# Mutating an antibody Fv against Rpo4

The starting design was an antibody Fv set against a largely helical surface of Rpo4, a subunit of DNA-directed RNA polymerase from the TACK group of archaea.

Target sequence: MEKKIIKRPITMAEAKEILERINFEEADQIQKRTIDYLIKFTKIDSKKAQKIKERLIKEAELTEEEAIEVINIFPASIMELNTIIAGWKKIFSTEKKKLILNILKEEKSKGE

Starting design: VH: QVQLQHSGGGLEQPGGSLRISCAASGFTFSTSSLSWVRQAPGKGLQWVSTIIGSGSSTHYADSVRGRFTVSRDTSKNMVYLQMNSLRVEDTALYYCVKPADNGSFWGQGTLVTVSS VL: DIQMTQSPATLSVSPGETVTLSCRASQSVGNELAWYRHKAGQAPMILVSGGSRRASGAPARFSGSGYGTEFTLTITSLQSEDFAVYYCLQDLDDPETFGQGTKVEVK

The two are predicted to dock like this:
Amino acid sequence: MEKKIIKRPITMAEAKEILERINFEEADQIQKRTIDYLIKFTKIDSKKAQKIKERLIKEAELTEEEAIEVINIFPASIMELNTIIAGWKKIFSTEKKKLILNILKEEKSKGE
Amino acid sequence: QVQLQHSGGGLEQPGGSLRISCAASGFTFSTSSLSWVRQAPGKGLQWVSTIIGSGSSTHYADSVRGRFTVSRDTSKNMVYLQMNSLRVEDTALYYCVKPADNGSFWGQGTLVTVSS
Amino acid sequence: DIQMTQSPATLSVSPGETVTLSCRASQSVGNELAWYRHKAGQAPMILVSGGSRRASGAPARFSGSGYGTEFTLTITSLQSEDFAVYYCLQDLDDPETFGQGTKVEVK
């Protein structure tokens, strides 16, 4: 029986943590470019990212994939968030958008 | 069914204090945002304050910042507006407002009168 | 602060007419704009959110359009309950700000 590949969505912070365990000398060119991208663009650590994901799903009723996209981009304004939401074909009140941004801000600032 | 029940209005002197309340039911209170909006006699609507989500983030209009405090008590499903250093221009009908994804819910309002 | 300017200030019309109300923002609010109807003695009622989305419970005769700085509310076939004051609200930025209102009154 062929082994099954399991795919799950993860945040850039989690991907960075996983890829940092790879021996860089053994990484291929795509892996090296990916590691470089994650180092440059990951906005928060994996622990905060996981907490934010849980809150976005529970409190703002996002799907896991939606929450991961929000965490990876880490919008700072409603206008930035609207750019993300535009592709989701969902109705969001301004209140829910403000809740999403508040969750991001609150969790980022903890332990600073 | 969303319901917003006001209490605590009345007459006060300039420089005095008053707390108005909004009892909320029919929705998940602990994660919801609520706002206060007022209308002075003969004037339009004016946003006063908002309390956002479970983290108790609070926001105020410049005209009330430092004098008014919005708060919530999740065990009682209450939102409060503590109004200190009252001025005559704070005289208004005060509404508690619950935004929704495609709509909003408004209480009937409570009257606050500030006069000497 | 974002200023919201409504026009006209007052509109005198007959029942059954179609009217268009305007709201201009001093800077872009994207689509973060709502329209309210406020009848004397009642709480305000939301009609439109997101610039153009008819709110739950709002009659089908109400429609909104616009983006950025210019917004309109159209009311087709005015009913007796539509003689009221209408407000636009931006809630993009703090402070949230209402327009000064447009009074729609019977001719």
């Amino acid at each position: 029986m062929e082994k099954k590949i399991i795919k799950r969505p993860i945040t850039m912070a989690e991907a960075k943590e996983i890829l940092e365990r790879i021996n860089f000398e053994e990484a291929d060119q795509i892996q090296k470019r990916t590691i470089d991208y994650l180092i440059k663009f990951t906005k928060i650590d994996s622990k905060k990212a996981q907490k934010i994901k849980e809150r976005l799903i529970k409190e703002a009723e996002l799907t896991e994939e939606e929450a991961i996209e929000v965490i990876n981009i880490f919008p700072a304004s409603i206008m930035e968030l609207n750019t993300i939401i535009a592709g989701w074909k969902k109705i969001f009140s301004t209140e829910k958008k403000k809740l999403i941004l508040n969750i991001l801000k609150e969790e980022k600032s903890k332990g600073e | 069914q969303v319901q917003l029940q006001h209490s605590g209005g009345g007459l006060e002197q300039p420089g005095g204090s008053l707390r108005i309340s909004c009892a909320a039911s029919g929705f998940t209170f602990s994660t919801s945002s609520l706002s206060w909006v007022r209308q002075a006699p003969g004037k339009g609507l004016q946003w006063v304050s908002t309390i956002i989500g479970s983290g108790s983030s609070t926001h105020y209009a410049d005209s009330v910042r430092g004098r008014f405090t919005v708060s919530r008590d999740t065990s009682k499903n209450m939102v409060y507006l503590q109004m200190n250093s009252l001025r005559v221009e704070d005289t208004a009908l005060y509404y508690c407002v619950k935004p929704a994804d495609n709509g909003s819910f408004w209480g009937q309002g409570t009257l606050v009168t500030v006069s000497s | 602060d974002i200023q919201m300017t409504q026009s006209p200030a007052t509109l005198s019309v007959s029942p059954g007419e179609t009217v268009t109300l305007s709201c201009r923002a001093s800077q872009s609010v994207g689509n973060e704009l709502a329209w309210y109807r406020h009848k004397a003695g009642q709480a305000p009622m939301i009609l439109v959110s997101g610039g153009s989305r008819r709110a739950s419970g709002a009659p089908a005769r109400f429609s909104g359009s616009g983006y950025g700085t210019e917004f309109t509310l159209t009311i087709t076939s005015l009913q007796s309950e539509d003689f009221a004051v209408y407000y636009c609200l931006q809630d993009l930025d703090d402070p949230e700000t209402f327009g000064q209102g447009t009074k729609v009154e019977v001719k």

Numbering runs sequentially along each chain; antibody residues are labelled VH or VL, and all others belong to the target. Every structure here was modelled, and every binding outcome was predicted from those models rather than measured.

On the light-chain side, VL E32 lay among target I78, N82, T94 and K97, with VL L92 against I78 and M79. VL D91 met T94 and K98, VL E96 formed a salt bridge with K98, and VL R53 rested on I91. On the heavy-chain side, VH S33 and VH P99 leaned on E95, VH D101 paired with K96, VH I52 covered L99 and N102, and VH T31 and VH S54 reached E59.

Each round mutated the baseline, meaning the best design so far, and was compared with it.

## CDR-L1 and CDR-H1

Round 1 made VL N31R, at an asparagine that only grazed target N82 and K97. Predicted affinity increased, and the variant became the baseline. The arginine merely brushed N82, and VH S33 lost its packing on E95, so the contacts did not explain the gain.

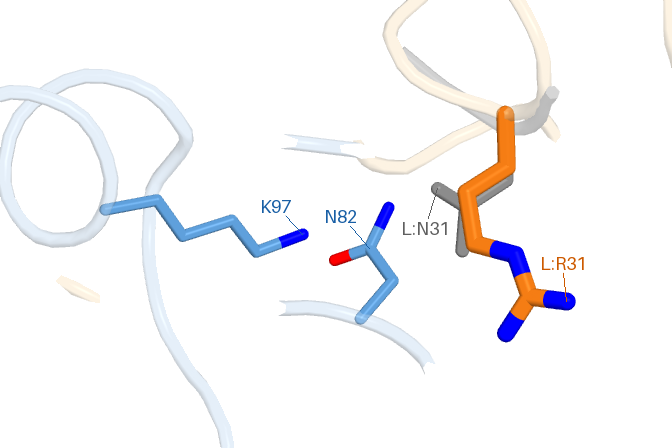
VL N31R beside target N82 and K97, with the old side chain in gray, the new one in orange and target residues in blue. In every panel, a dashed line is a polar contact in that particular model; the description keeps to bonds found in a majority of the models.

Round 2 tried VL E32W. The glutamate packed against target I78 and T94, hydrogen-bonded to N82 and T94, and formed a salt bridge with K97. Predicted binding was greatly reduced, and the mutation was dropped. No reliable pose emerged. Tryptophan probably could neither fit the space nor replace a carboxylate that served several polar partners at once.

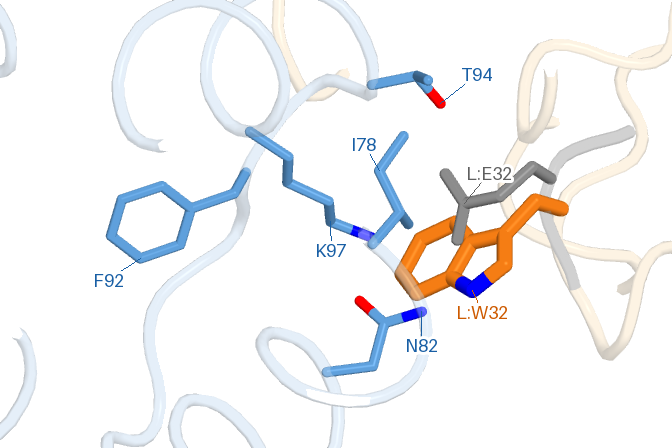
VL E32W laid onto the earlier pose, among target I78, N82, F92, T94 and K97.

Round 3 combined VL E32F+D94K, replacing the same glutamate and an aspartate in light contact with target K98. This variant was expected to be a much weaker binder and was discarded. Its placement was uncertain too. Phenylalanine offers no hydrogen bonds, and the new lysine might have repelled K98, but their effects could not be separated.

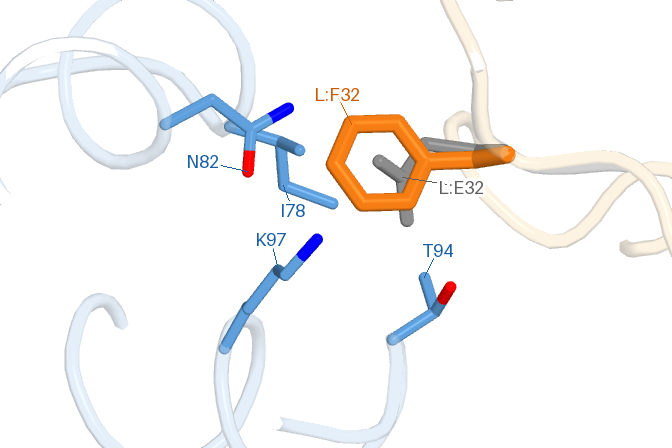
VL E32F laid onto the earlier pose, with target I78, N82, T94 and K97.

In round 4, VH T31S trimmed a methyl group from a threonine resting on target E59. The predicted effect was negative, so threonine stayed. Serine still lay against E59, while VL R31 came close to the like-charged K97 and VL E96 drew away from E95. The smaller side chain may have covered its patch less well.

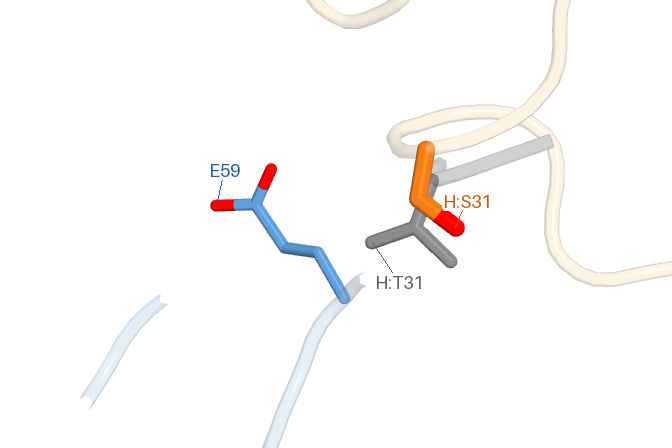
VH T31S next to target E59.

## CDR-L3 and the neighbouring VH loops

Round 5 introduced VL L92N, where leucine packed against target I78. Predicted affinity decreased sharply, and leucine was retained. The complex could not be modelled with confidence. Asparagine is close to leucine in size but polar, so the likely cost was the loss of a hydrophobic partner for I78.

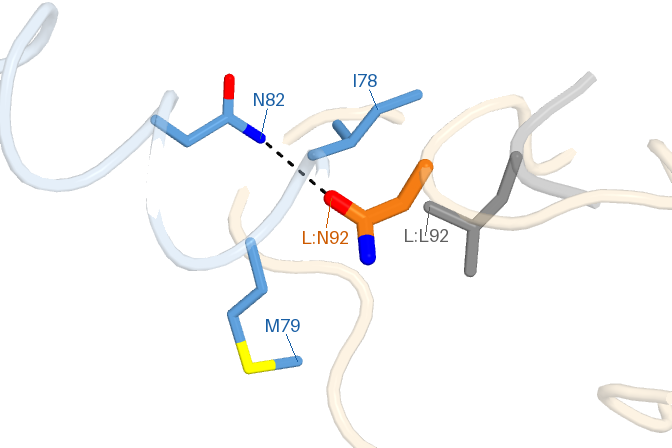
VL L92N with target I78, M79 and N82.

Round 6 paired VH G53L+VL E96Y. The glycine skimmed target L99; the glutamate formed a salt bridge with K98 but also sat near the like-charged E95. The pair was far inferior by the score and was set aside. No trustworthy pose was found. Losing the salt bridge may have outweighed any relief from repulsion, or leucine may have crowded a turn that needed glycine.

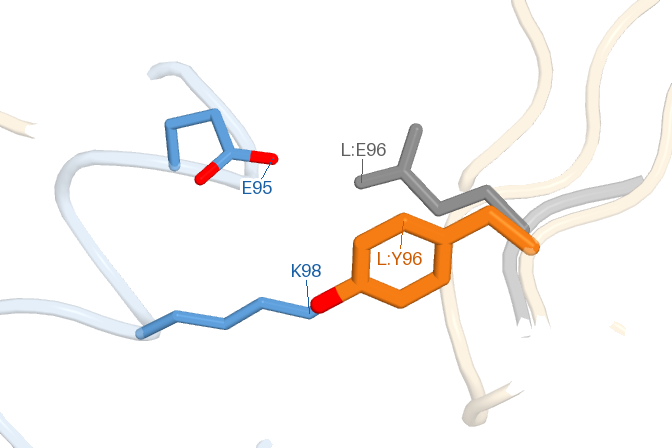
VL E96Y beside target E95 and K98.

Round 7 tested VH S33L+S56Y. VH S33 was only just in touch with target E95, and VH S56 hydrogen-bonded to E106. Predicted binding was strongly reduced, leaving the baseline in place. Yet the leucine packed on target E95 and K98, and the tyrosine lay against E106 and hydrogen-bonded to S109. The antibody's own VH K98 also gained a salt bridge with target E95, from which VL E96 moved away. Trading the hydrogen bond to E106 for bulk may have been costly, but the contacts gave no clear explanation.

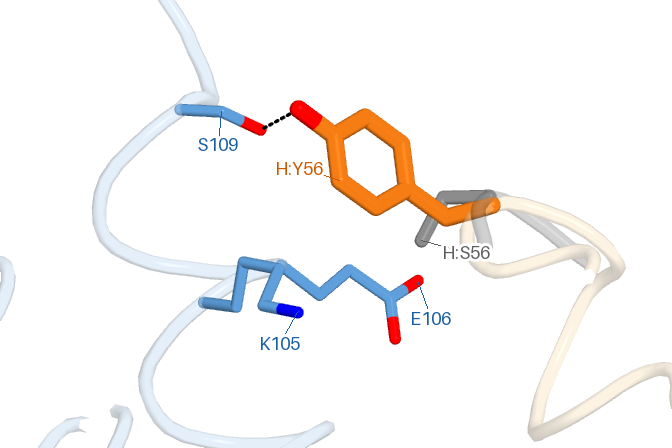
VH S56Y with target K105, E106 and S109, the old binder laid onto the new pose.

In round 8, VH P99D+VL E96Y replaced a proline lying against target E95 and the glutamate paired with K98. The predicted effect was strongly negative, and neither mutation was kept. The model gave no dependable arrangement. Aspartate would have brought a negative charge toward E95, while tyrosine again gave up the salt bridge; either could have been responsible.

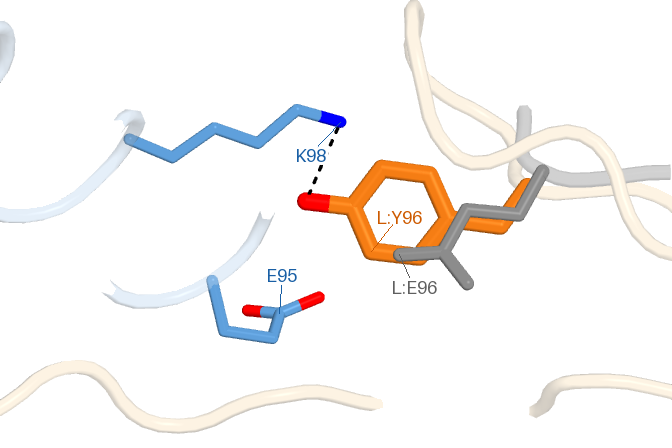
VL E96Y and the nearby target residues E95 and K98.

Round 9 made VL D91Q. The aspartate packed against and hydrogen-bonded to target T94, and shared a backbone hydrogen bond with K98. Predicted binding was improved, and the mutation joined VL N31R in the baseline. Glutamine preserved the packing and the backbone bond, though not the hydrogen bond to T94. Removing a negative charge from an acidic loop near target E95 plausibly mattered more than that lost bond.

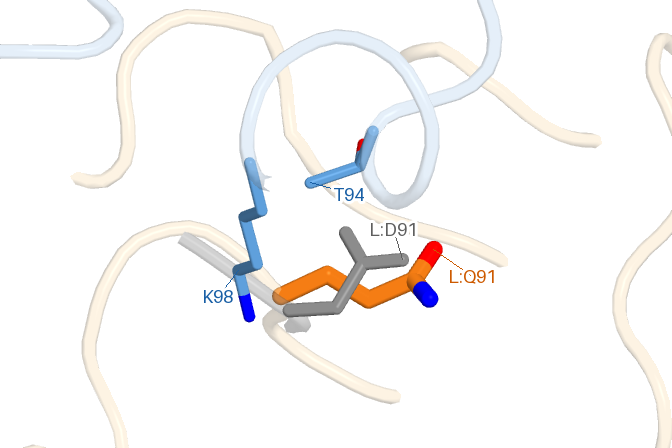
VL D91Q with target T94 and K98.

Round 10 changed the salt-bridge partner of target K98 on its own, with VL E96W. The result was expected to be a far weaker binder, so glutamate remained. Once more the pose was unresolved. Together with the tyrosine variants, this suggested that K98 needed a compact acid here, which an aromatic ring could not replace.

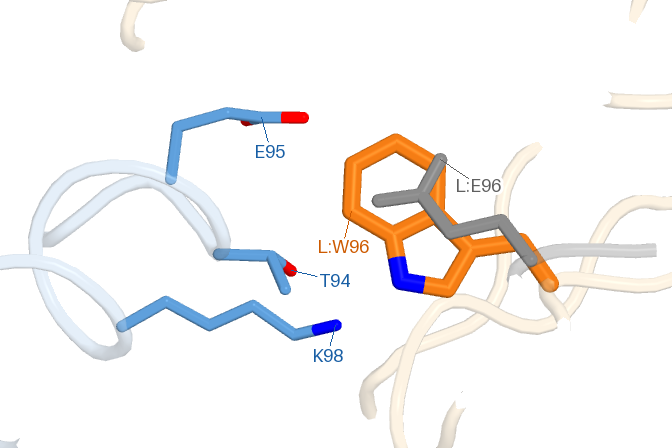
VL E96W among target T94, E95 and K98.

## CDR-H2 and CDR-H1

In round 11, VH S57A removed a hydroxyl that hydrogen-bonded to target N102. Predicted binding was essentially unchanged, and the baseline stood. Alanine made only glancing contact with N102 and E106. The hydrogen bond apparently contributed little, as often happens where water can take its place.

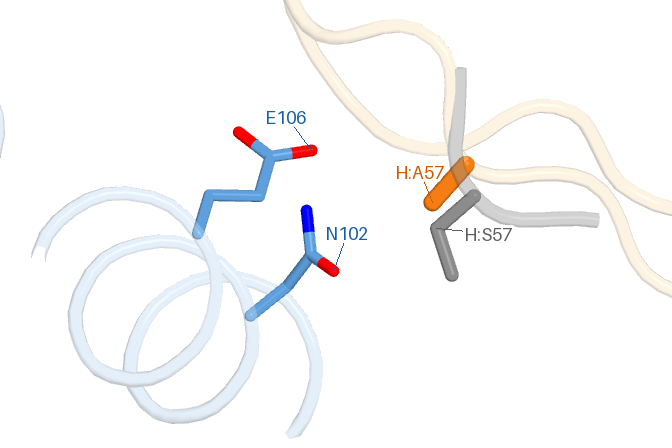
VH S57A near target N102 and E106.

Round 12 tried VH S54D, at a serine hydrogen-bonded to target R55 and E59. Predicted affinity decreased steeply, and the mutation was abandoned. There was no convincing pose to inspect. A hydroxyl can serve both a basic and an acidic neighbour, whereas aspartate, however well suited to R55, probably repelled E59.

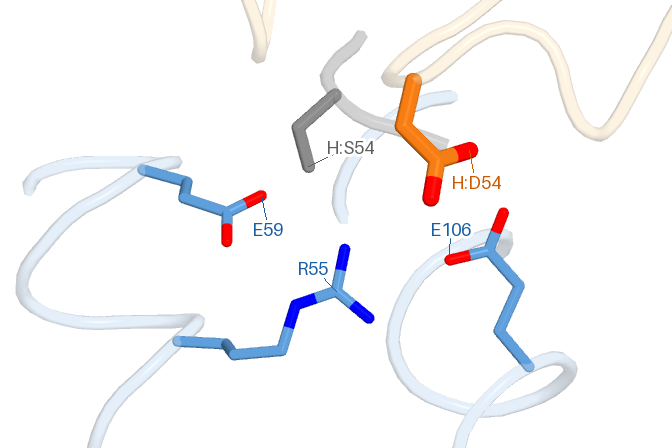
VH S54D laid onto the earlier pose, with target R55, E59 and E106.

Round 13 combined VH T31Y+I52L. The threonine rested on target E59, and the isoleucine on L99 and N102. The pair was superior by the score, and both mutations entered the baseline. Tyrosine packed against K58 as well as E59 and hydrogen-bonded to K58. Leucine kept N102 and exchanged L99 for K98, while VH S54 lost its bond to R55. Long charged side chains have nonpolar stems, and covering these may have helped, although neither mutation could be credited alone.

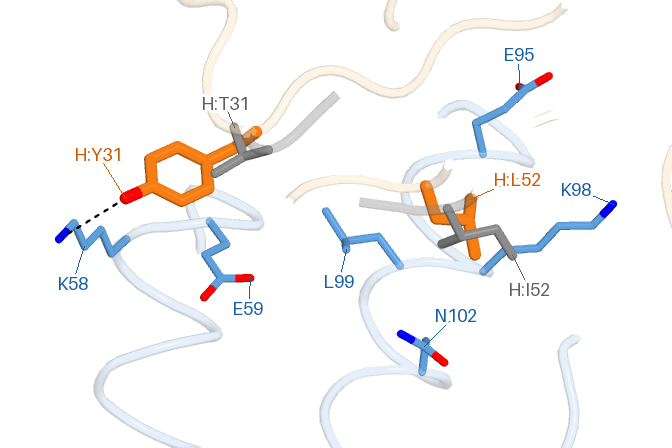
VH T31Y+I52L with target K58, E59, E95, K98, L99 and N102.

## Around target M79, E106 and E95

Round 14 made VL S28A, at a serine that scarcely reached target M79. The predicted effect was about neutral, and the mutation was not adopted. Alanine had no consistent contact with the target, suggesting that this position lay at the fringe of the interface.

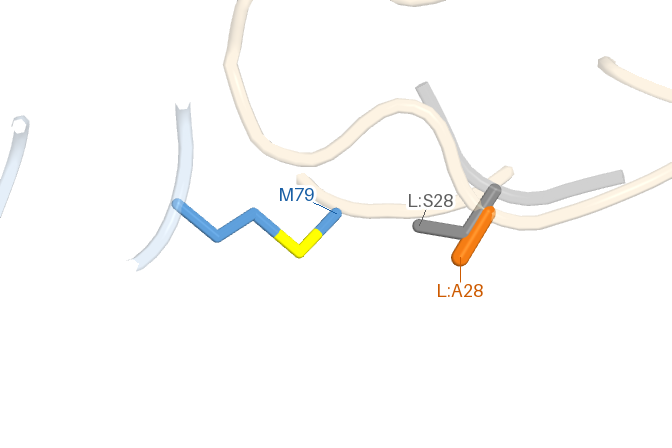
VL S28A near target M79.

Round 15 tested VH Y31F+VL E32Y. The tyrosine packed on target K58 and E59 and hydrogen-bonded to K58; the glutamate still engaged I78, N82, T94 and K97. Predicted binding was heavily reduced, and the baseline was kept. The variant could not be placed reliably. Every design with an aromatic at VL 32 had behaved this way, making that mutation the likelier cause and leaving the value of the VH Y31 hydroxyl unknown.

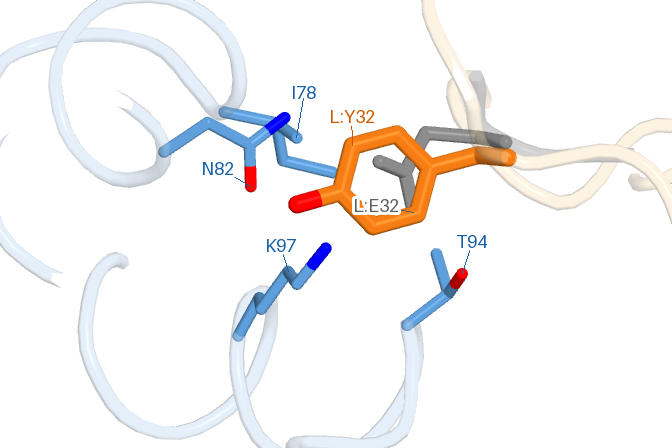
VL E32Y laid onto the earlier pose, among target I78, N82, T94 and K97.

Round 16 brought together VH S56R+VL G30M. The serine hydrogen-bonded to target N102 and E106, and the glycine lightly touched M79. Predicted affinity decreased greatly, so neither was carried forward. Methionine packed against M79 and N82, but arginine only brushed E106 and formed no salt bridge. VH D101 also approached the like-charged E61, while VL E96 moved away from E95. As in round 7, a large residue at VH 56 had given up the serine's bonding, a plausible cause that was never isolated.

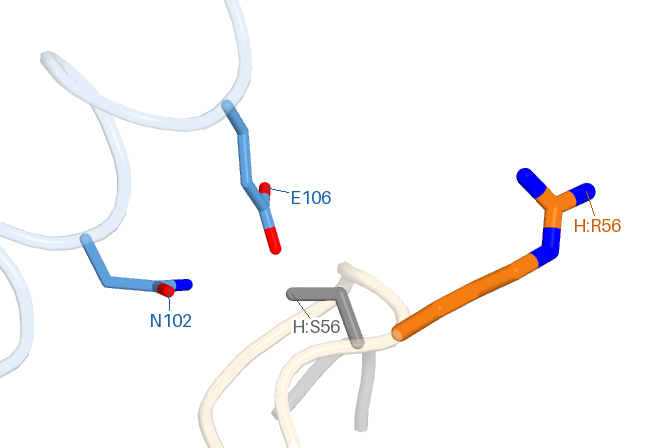
VH S56R beside target N102 and E106.

In round 17, VH P99L replaced the proline lying against target E95. The variant was expected to be a much weaker binder and was not retained. Leucine still packed on E95, and VH D101 gained hydrogen bonds to S93, including its backbone, but VL E32 lost its packing on T94. Proline may have held CDR-H3 in a shape that neither leucine nor aspartate could maintain.

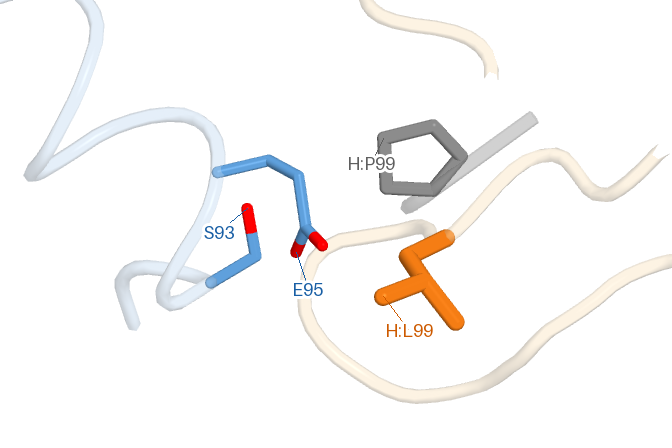
VH P99L with target S93 and E95.

## The resulting design

The best design overall came from round 13 and carried VH T31Y+I52L with VL N31R+D91Q. It was expected to be a much stronger binder than the start, and its interface was modelled with confidence. In that model, VL Q91 also hydrogen-bonded to target E95, and VL D94 joined VL E96 in pairing with K98.

Final design: VH: QVQLQHSGGGLEQPGGSLRISCAASGFTFSYSSLSWVRQAPGKGLQWVSTILGSGSSTHYADSVRGRFTVSRDTSKNMVYLQMNSLRVEDTALYYCVKPADNGSFWGQGTLVTVSS VL: DIQMTQSPATLSVSPGETVTLSCRASQSVGRELAWYRHKAGQAPMILVSGGSRRASGAPARFSGSGYGTEFTLTITSLQSEDFAVYYCLQQLDDPETFGQGTKVEVK

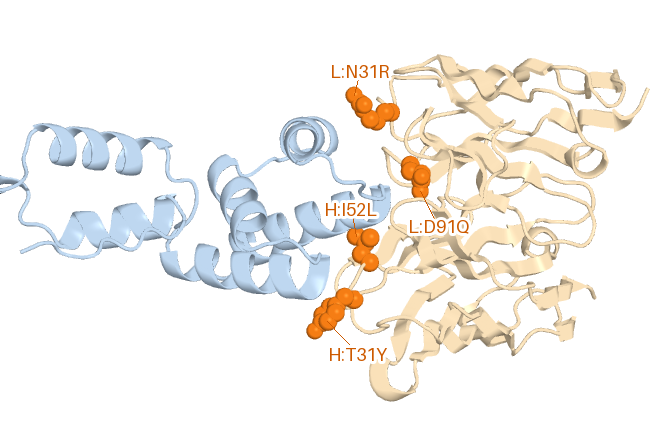
The whole final complex, with the target in pale blue, the binder in pale orange and side chains that differ from the start as orange spheres.

## What Rpo4 wants from a binder

The predictions favored acidic partners for the target's central lysines: VL E32 for K97 and its polar neighbours, and VL E96 for K98. VH D101 paired with K96 but was never varied. Near target T94 and E95, they preferred neutral glutamine at VL 91 and proline at VH 99. Target I78 was best served by hydrophobic leucine at VL 92.

Along the heavy chain, the models favored tyrosine at VH 31 together with leucine at VH 52, covering target K58, E59, K98 and N102. Small hydroxyl side chains suited VH 54 and, less certainly, VH 56, while VH 57 and VL 28 tolerated alanine. Arginine was preferred at VL 31, for no evident structural reason.

The predictions argued against aromatics at VL 32 or VL 96, a polar residue at VL 92, an acid at VH 54 and replacing VH P99. Added bulk often created new contacts while predicted affinity fell, so it was favored only where the central polar network stayed intact.